# Designing a minibinder for a PUA-like domain

The target is the rRNA small subunit methyltransferase F RNA-binding PUA-like domain-containing protein from the DPANN group.

Target sequence: MNVKFLKSGEKKKLFSELDEKFGIDKVNYLLFETGKDKIRGYSGHLTREEIMELGEIANVEIIGMYLFKKEVWGVRLSHDAVHAFSDKIKKGIFSIGKEDFDKWIRGNDIDVKCEKGAVILKYGEDFVGCGVSNGEKIFNYVPNERRIRSRG

Starting binder: QITKLLKFMIRIIDNFVKKYKDKLTPEQIAELKEKKKILEKLLAVAEANGDDAEKISVAIPKYNENVSNIYSYARDFFDQMDAIQAELQ

In silico complex, binder last:
């Protein structure tokens, strides 16, 4: 009931934006919306029909991964998407130092000058999330539960 | 709707075993059989409580202490099934 698979045109628009902003040129997920602005990806064994059936029985967020948020100004990646696409992200990257990294992992925004828009944060060799810059600050969207309790 | 979810999960195991029968190792088959056995027991608990979500949510942890929330269990189940599929490359 809450499942709406992205249509061909919607996928083309999304993939173009991901490539232009982040250099992500492959999205190997079955993509569906679970509300008006969140896109969930699934790469497992369930068929489209099985996913639709599950959506009628339970919340489909039981499967897959929240990947993208549609904002008025464009798309941003979820925390999980940054990790899932870490080997494909080629641009839109902003490197941060230790002090800003420590703020970031505690869930805080960071006060740095950065080009406006969605940005992938890098500390050392690791991507550590996707933030949104207003030019003077990068806002942190990582949920407290994910940041504090990454237990499976 | 808990009984419907549990029946769906059992069907997913049956279909998975059917589809990948020739590729599954004995260890993976045993794992899938154990998952199905647990689900069948959980389904029995759910049906005994008349598919009453509140009664089931109390009864399931008493029956299987590793299942504190059926929806969290379902998420782990699907992740585990996907992990098994990934091993079959």
């Amino acid at each position: 009931m809450n499942v709406k698979f992205l249509k061909s045109g919607e996928k083309k628009k999304l993939f173009s934006e991901l490539d232009e902003k982040f250099g992500i040129d492959k999205v190997n997920y079955l993509l569906f919306e679970t509300g008006k602005d969140k896109i969930r990806g699934y790469s497992g064994h369930l068929t489209r029909e099985e996913i639709m059936e599950l959506g009628e029985i339970a919340n489909v967020e039981i499967i897959g991964m929240y990947l993208f948020k549609k904002e008025v100004w464009g798309v941003r990646l979820s925390h999980d998407a940054v990790h899932a696409f870490s080997d494909k992200i080629k641009k839109g990257i902003f490197s941060i130092g230790k002090e800003d990294f420590d703020k970031w992992i505690r869930g805080n925004d960071i006060d740095v000058k950065c080009e406006k828009g969605a940005v992938i944060l890098k500390y050392g060799e690791d991507f550590v999330g996707c933030g949104v810059s207003n030019g003077e600050k990068i806002f942190n969207y990582v949920p407290n539960e994910r940041r504090i309790r990454s237990r499976g | 709707q808990i009984t419907k979810l549990l029946k769906f999960m059992i069907r997913i195991i049956d279909n998975f075993v059917k589809k990948y029968k020739d590729k599954l190792t004995p260890e993976q088959i045993a794992e899938l059989k154990e998952k199905k056995k647990i689900l069948e027991k959980l389904l029995a608990v759910a049906e005994a409580n008349g598919d009453d979500a509140e009664k089931i949510s109390v009864a399931i942890p008493k029956y299987n202490e590793n299942v504190s929330n059926i929806y969290s269990y379902a998420r782990d189940f699907f992740d585990q099934m996907d992990a098994i599929q990934a091993e079959l490359q």

Every structure and binding outcome here is a computational prediction, not a measurement.

## Around the target's His45 and neighbouring helix

True or false: mutating the starting binder's methionine 81 to tryptophan changes binding very little. False; predicted binding deteriorates. Met81, on the binder's fourth helix, rests against His45 in a target loop. With tryptophan, the binder cannot be placed reliably, perhaps because the rigid double ring is too bulky here.

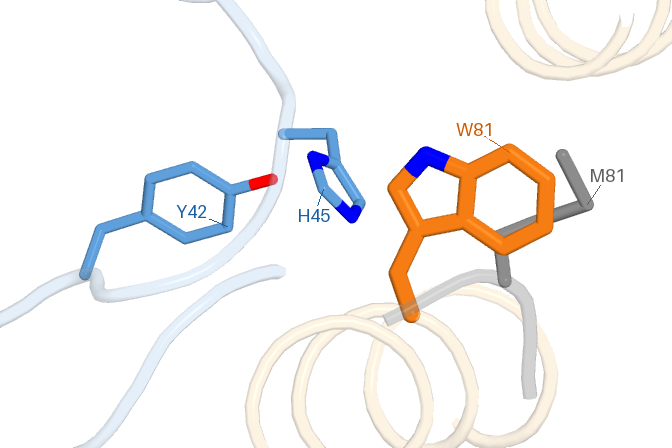
Methionine 81 to tryptophan near the target's Tyr42 and His45, with the old side chain gray, the new one orange and target residues blue. In every panel, a dashed line is a polar contact in that particular model; the text counts only contacts that most of the models share.

Is phenylalanine 8 to leucine a favourable mutation? No, it is predicted to be unfavourable. From the binder's first helix, Phe8 lies across the target's helical residues Glu50, Glu53, Leu54 and Ile57. The leucine design has no dependable docking arrangement, suggesting that a smaller hydrophobic group cannot replace the broad ring.

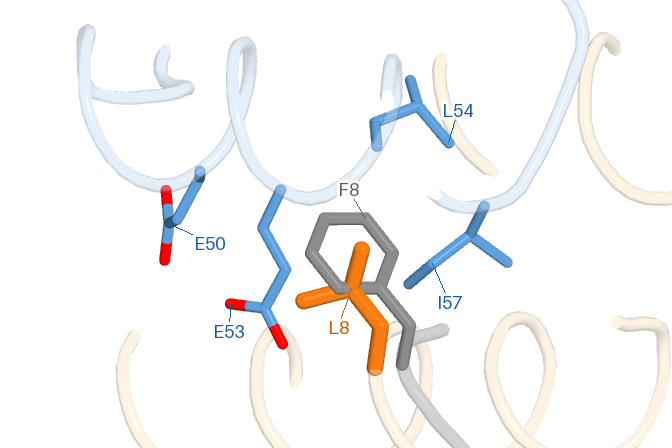
Phenylalanine 8 to leucine beside the target's Glu50, Glu53, Leu54 and Ile57.

How is binding affected by phenylalanine 16 to tyrosine? Positively, in the prediction, making this the best design so far. Either ring, on the first helix, leans against the target's His45. Elsewhere, the binder's Ile12 loses touch with His45, and its Asp82 stops nestling against the target's Tyr42. These contacts do not explain the gain.

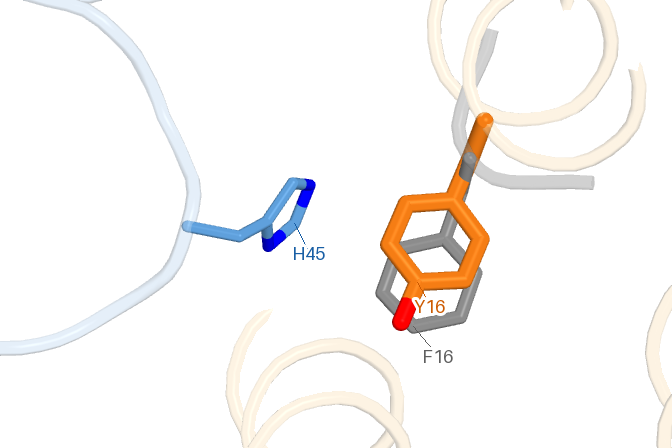
Phenylalanine 16 to tyrosine next to the target's His45.

Is a design combining tyrosine 71 to glutamate with methionine 81 to threonine worth pursuing? Yes, it is predicted to bind better, and both mutations join Tyr16 in the best design so far. On the fourth helix, Tyr71 only grazes the target's Ala58 and Ile62, while Glu71 grazes Asn59 and Ile62. Thr81 keeps methionine's contact with His45 and adds a hydrogen bond to it. The binder's Asp82 gives up its bond to that histidine's side chain and settles against Tyr42 again. Threonine's hydroxyl may help, but neither mutation can be credited alone.

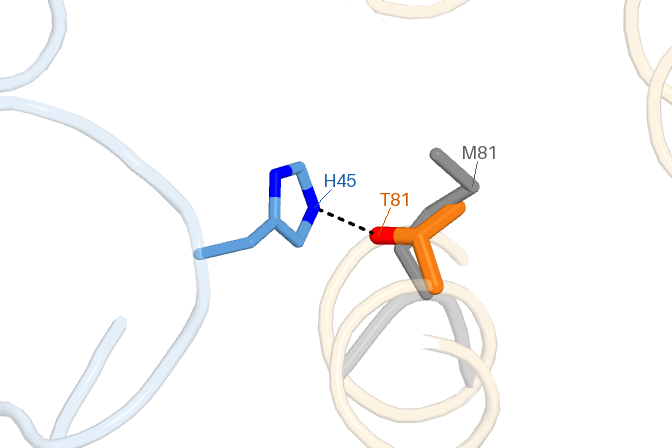
Methionine 81 to threonine beside the target's His45.

## Along the binder's helices

Will the target be bound less tightly after lysine 4 to arginine and isoleucine 12 to arginine? Yes, far less tightly, according to the prediction. On the first helix, Lys4 lies against the target's Ile57, and Ile12 against Leu46 and Glu50. With both arginines, no trustworthy complex emerges. A long, charged side chain may fit poorly beside Leu46, though either mutation could be responsible.

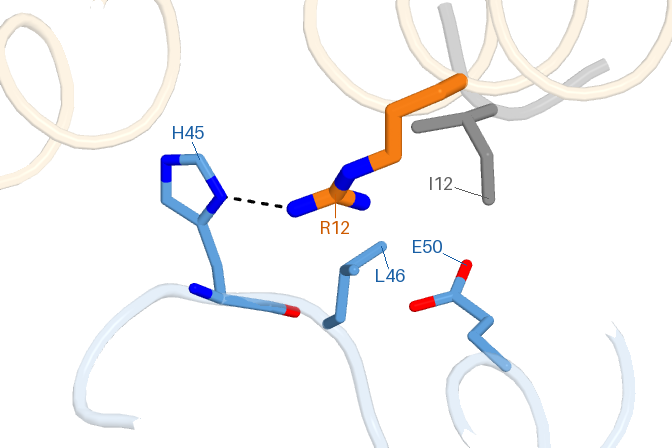
Isoleucine 12 to arginine near the target's His45, Leu46 and Glu50.

What consequence does alanine 53 to proline have for binding? Essentially none is predicted, and the mutation is not kept. This position on the binder's third helix makes no lasting target contact with either residue. Proline often disrupts helices, but any effect here does not show in the outcome.

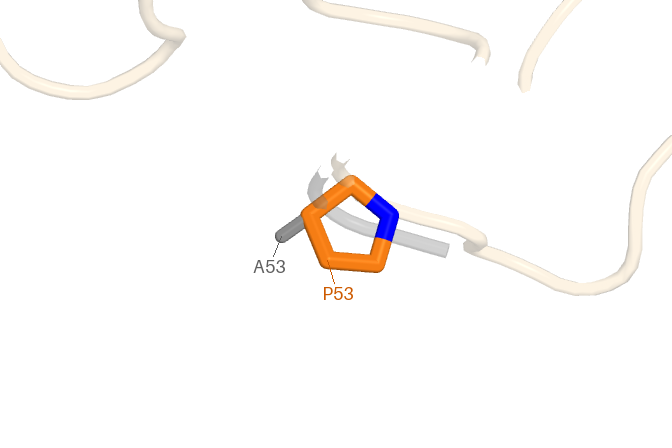
Alanine 53 to proline, with no target residue close enough to draw.

True or false: compared with the best design so far, aspartate 82 to isoleucine changes binding very little. False; computed binding deteriorates sharply. Asp82, on the fourth helix, hydrogen-bonds to the target's Tyr42 and His45 backbone while fitting against Tyr42 and Gly44. Isoleucine's side chain cannot form such bonds and simply touches His45.

The interface also rearranges. The binder's Phe78 gains a backbone hydrogen bond with Tyr42 and contact with Leu54, and its Asp79 bonds to the Gly64 backbone. However, its Lys4, Leu5 and Ala74 lose the target's Ile57, Ala58 and Ile62, respectively. Aspartate probably helps fix the binder's orientation.

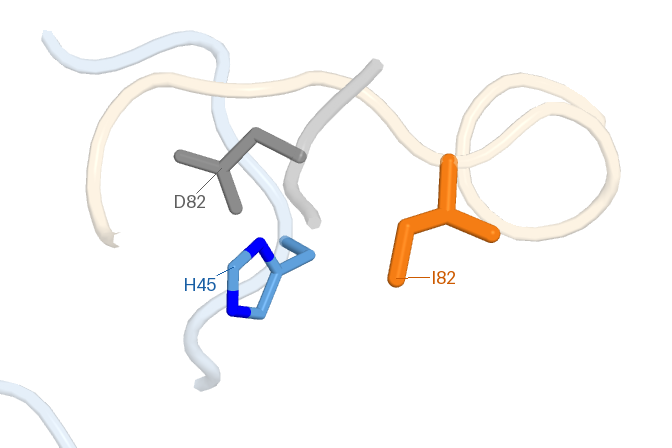
Aspartate 82 to isoleucine near the target's His45, with the old binder laid onto the new pose.

Could threonine 81 to asparagine be a favourable change? No, it is predicted to be strongly unfavourable. Thr81 both touches and hydrogen-bonds to the target's His45, whereas the asparagine design's placement is uncertain. Asparagine can form hydrogen bonds too, so shape or threonine's nonpolar methyl group may matter as well.

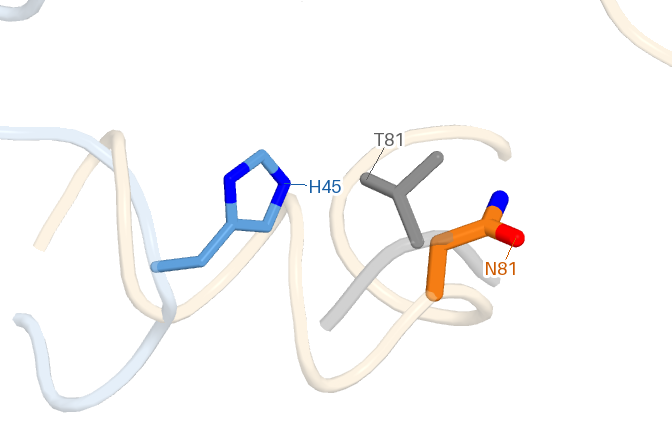
Threonine 81 to asparagine beside the target's His45, with the variant laid onto the earlier design's pose.

## Facing the target's Glu50 to Gly64

How does binding respond to leucine 5 to valine? Negatively, in the model. Leu5, on the first helix, sits against the target's Ala58, but valine only brushes Ile57 and Ala58. The binder's Glu71 gains contact with Asn59 and Ile62 and a hydrogen bond to the Asn59 backbone. Meanwhile, its Ala74 loses Ile62, and its Arg75 loses bonds to the Ile62 and Gly64 backbones. Leucine's longer reach appears useful.

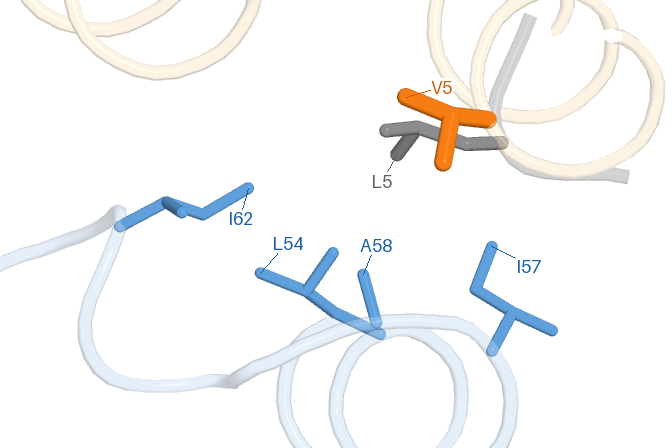
Leucine 5 to valine near the target's Leu54, Ile57, Ala58 and Ile62.

Is arginine 75 to methionine worth pursuing? Not for binding, which is predicted to stay about the same, so arginine remains. From the fourth helix, Arg75 touches the target's Ile62 and hydrogen-bonds to the backbones of Glu61, Ile62 and Gly64, but sits near the like-charged Arg40. Methionine retains only the Ile62 contact. Relief from repulsion may offset the lost bonds, or both may matter little.

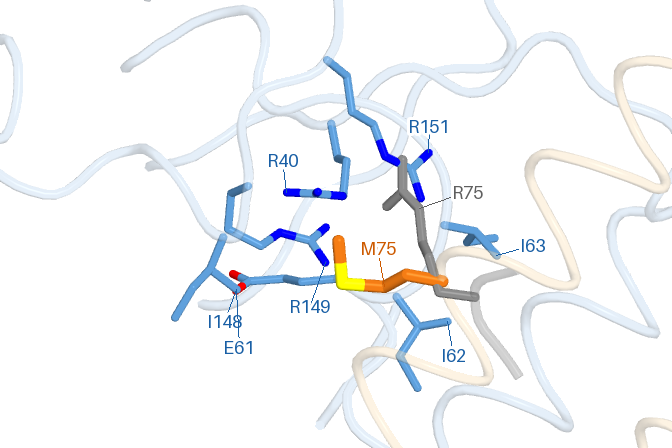
Arginine 75 to methionine among target residues including Arg40, Glu61, Ile62 and Ile63.

Will the binder hold less tightly after phenylalanine 8 to lysine? Yes, the predicted hold is much weaker. Lysine might seem a match for the target's Glu50 and Glu53, but Phe8 also covers the hydrophobic Leu54 and Ile57. Without the ring, the binding position is again unresolved. Nonpolar coverage seems more valuable here than opposite charge.

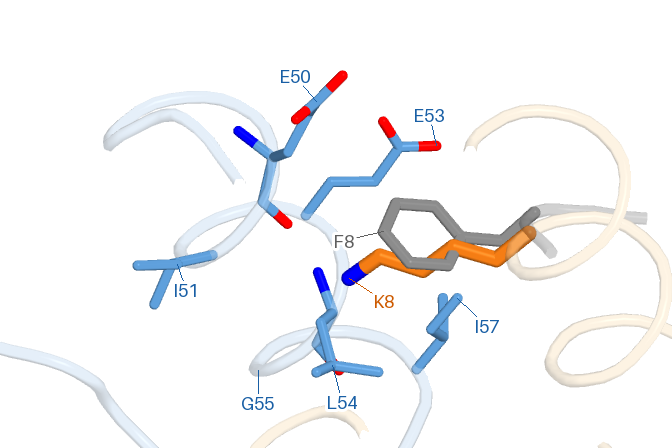
Phenylalanine 8 to lysine near the target's Glu50, Glu53, Leu54 and Ile57, with the variant laid onto the earlier design's pose.

What does phenylalanine 78 to tyrosine do to binding? Predicted binding becomes much weaker. Both rings, on the fourth helix, press against the target's Leu46, Ile62 and Ile63. The only contact lost is the binder's Arg75 bond to the Ile62 backbone, which the methionine design did without. The contacts leave the drop unexplained, though burying a hydroxyl among hydrophobic side chains could be costly.

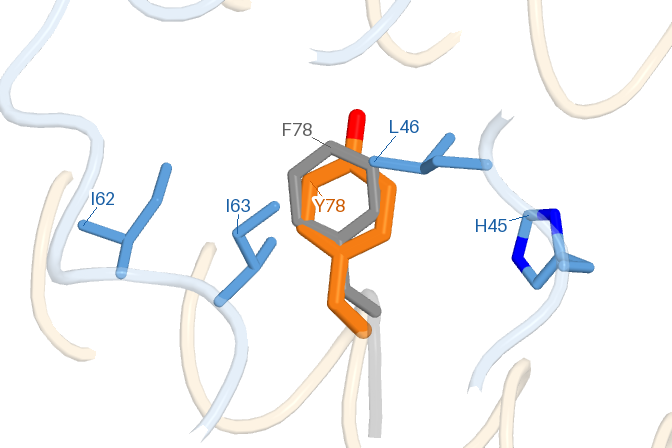
Phenylalanine 78 to tyrosine beside the target's His45, Leu46, Ile62 and Ile63.

True or false: phenylalanine 78 to alanine makes little difference. False; modelled binding deteriorates greatly. A methyl group replaces the ring that meets the target's Leu46, Ile62 and Ile63, and no convincing bound structure results. Together with the tyrosine design, this suggests the patch needs a large, wholly nonpolar partner.

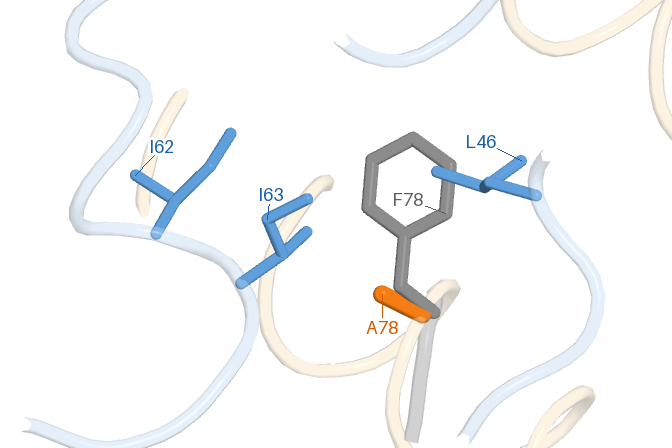
Phenylalanine 78 to alanine beside the target's Leu46, Ile62 and Ile63.

## The target's His45 loop and Glu53 helix

Would glutamine 85 to tyrosine favour binding? Yes, the prediction is favourable, and this becomes the best design so far. Near the end of the fourth helix, Gln85 touches the target's His45, while tyrosine reaches both Gly44 and His45. Its flat ring probably covers the loop better. The binder's Arg75 again loses its bond to the Ile62 backbone, so that bond appears dispensable.

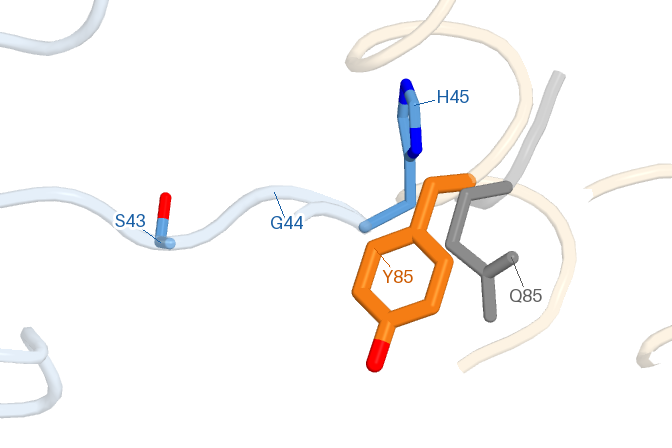
Glutamine 85 to tyrosine near the target's Ser43, Gly44 and His45.

How is binding affected by phenylalanine 8 to histidine together with tyrosine 85 to histidine? Very negatively, by the prediction. The binder's His8 keeps phenylalanine's contacts with Glu50, Glu53, Leu54 and Ile57 and adds a hydrogen bond to the Glu50 backbone. Its His85 retains the target's His45 but loses Gly44. Smaller, more polar rings may cover these surfaces less well, although the two effects cannot be separated.

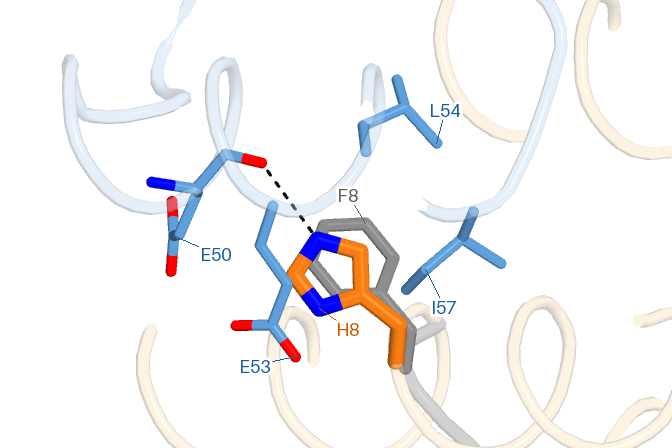
Phenylalanine 8 to histidine beside the target's Glu50, Glu53, Leu54 and Ile57.

Is the design with aspartate 82 to glutamine worth taking further? No, it is expected to bind worse. Glutamine keeps contact with the target's Gly44 and hydrogen-bonds to Ser43, which the binder's Tyr85 now touches too. It loses aspartate's hold on Tyr42 and the His45 backbone. Polarity alone seems insufficient, and aspartate's short reach or charge may suit this spot better.

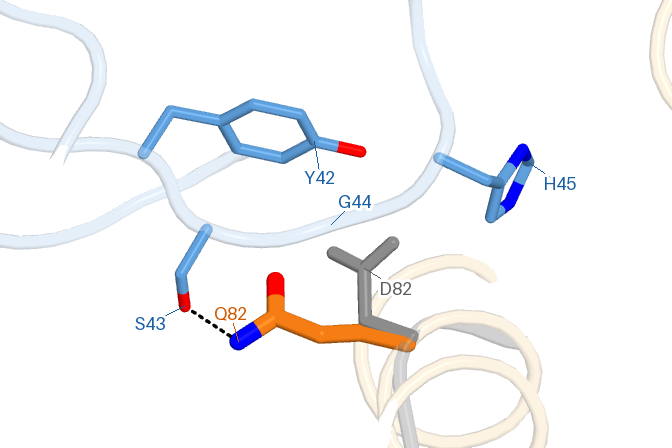
Aspartate 82 to glutamine near the target's Tyr42, Ser43, Gly44 and His45.

Will the target be held less tightly after arginine 11 to tyrosine? No, about equally tightly in the prediction, and the mutation is not adopted. Arg11, on the first helix, forms a salt bridge with the target's Glu53, which tyrosine merely skims. The bridge apparently adds little, as is common for charge pairs exposed to water.

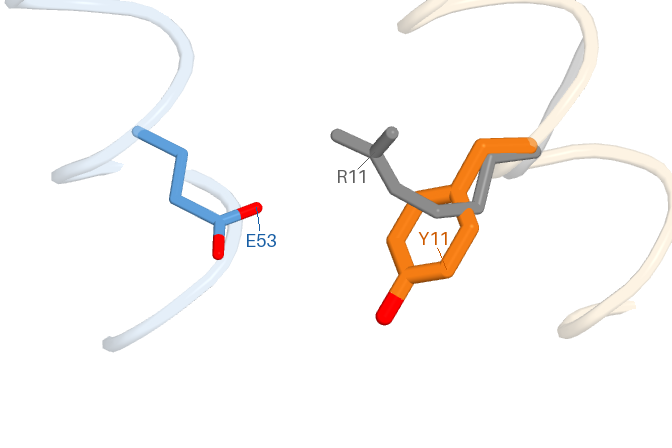
Arginine 11 to tyrosine next to the target's Glu53.

## The whole interface

The best design overall carries phenylalanine 16 to tyrosine, tyrosine 71 to glutamate, methionine 81 to threonine and glutamine 85 to tyrosine. It is predicted to bind far better than the starting binder, with a confidently modelled interface.

Final binder: QITKLLKFMIRIIDNYVKKYKDKLTPEQIAELKEKKKILEKLLAVAEANGDDAEKISVAIPKYNENVSNIESYARDFFDQTDAIYAELQ

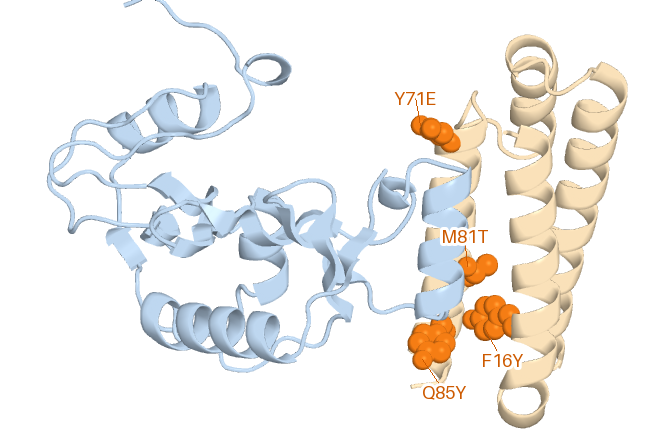
The final complex, with the target pale blue, the binder pale orange and side chains that differ from the start as orange spheres.

The predictions favour two phenylalanine anchors on the binder: Phe8 across the target helix at Leu54 and Ile57, and Phe78 against Leu46, Ile62 and Ile63. Smaller or more polar replacements are best avoided. Leucine suits binder position 5 better than valine, and Lys4 and Ile12 should not both become arginine.

At the target's Tyr42 to His45 stretch, the predictions favour the binder's Asp82 for its hydrogen bonds, with Tyr16 and Tyr85 resting against His45. Thr81, which arrived together with Glu71, offers a compact hydrogen-bonding partner for that histidine. Tryptophan or asparagine at 81, and isoleucine or glutamine at 82, all weaken predicted binding.

Binder positions 11, 53 and 75 tolerate the substitutions tried. What this target appears to want most is well-fitted rings on its hydrophobic patches and loop, supported by short, precisely placed polar side chains around His45.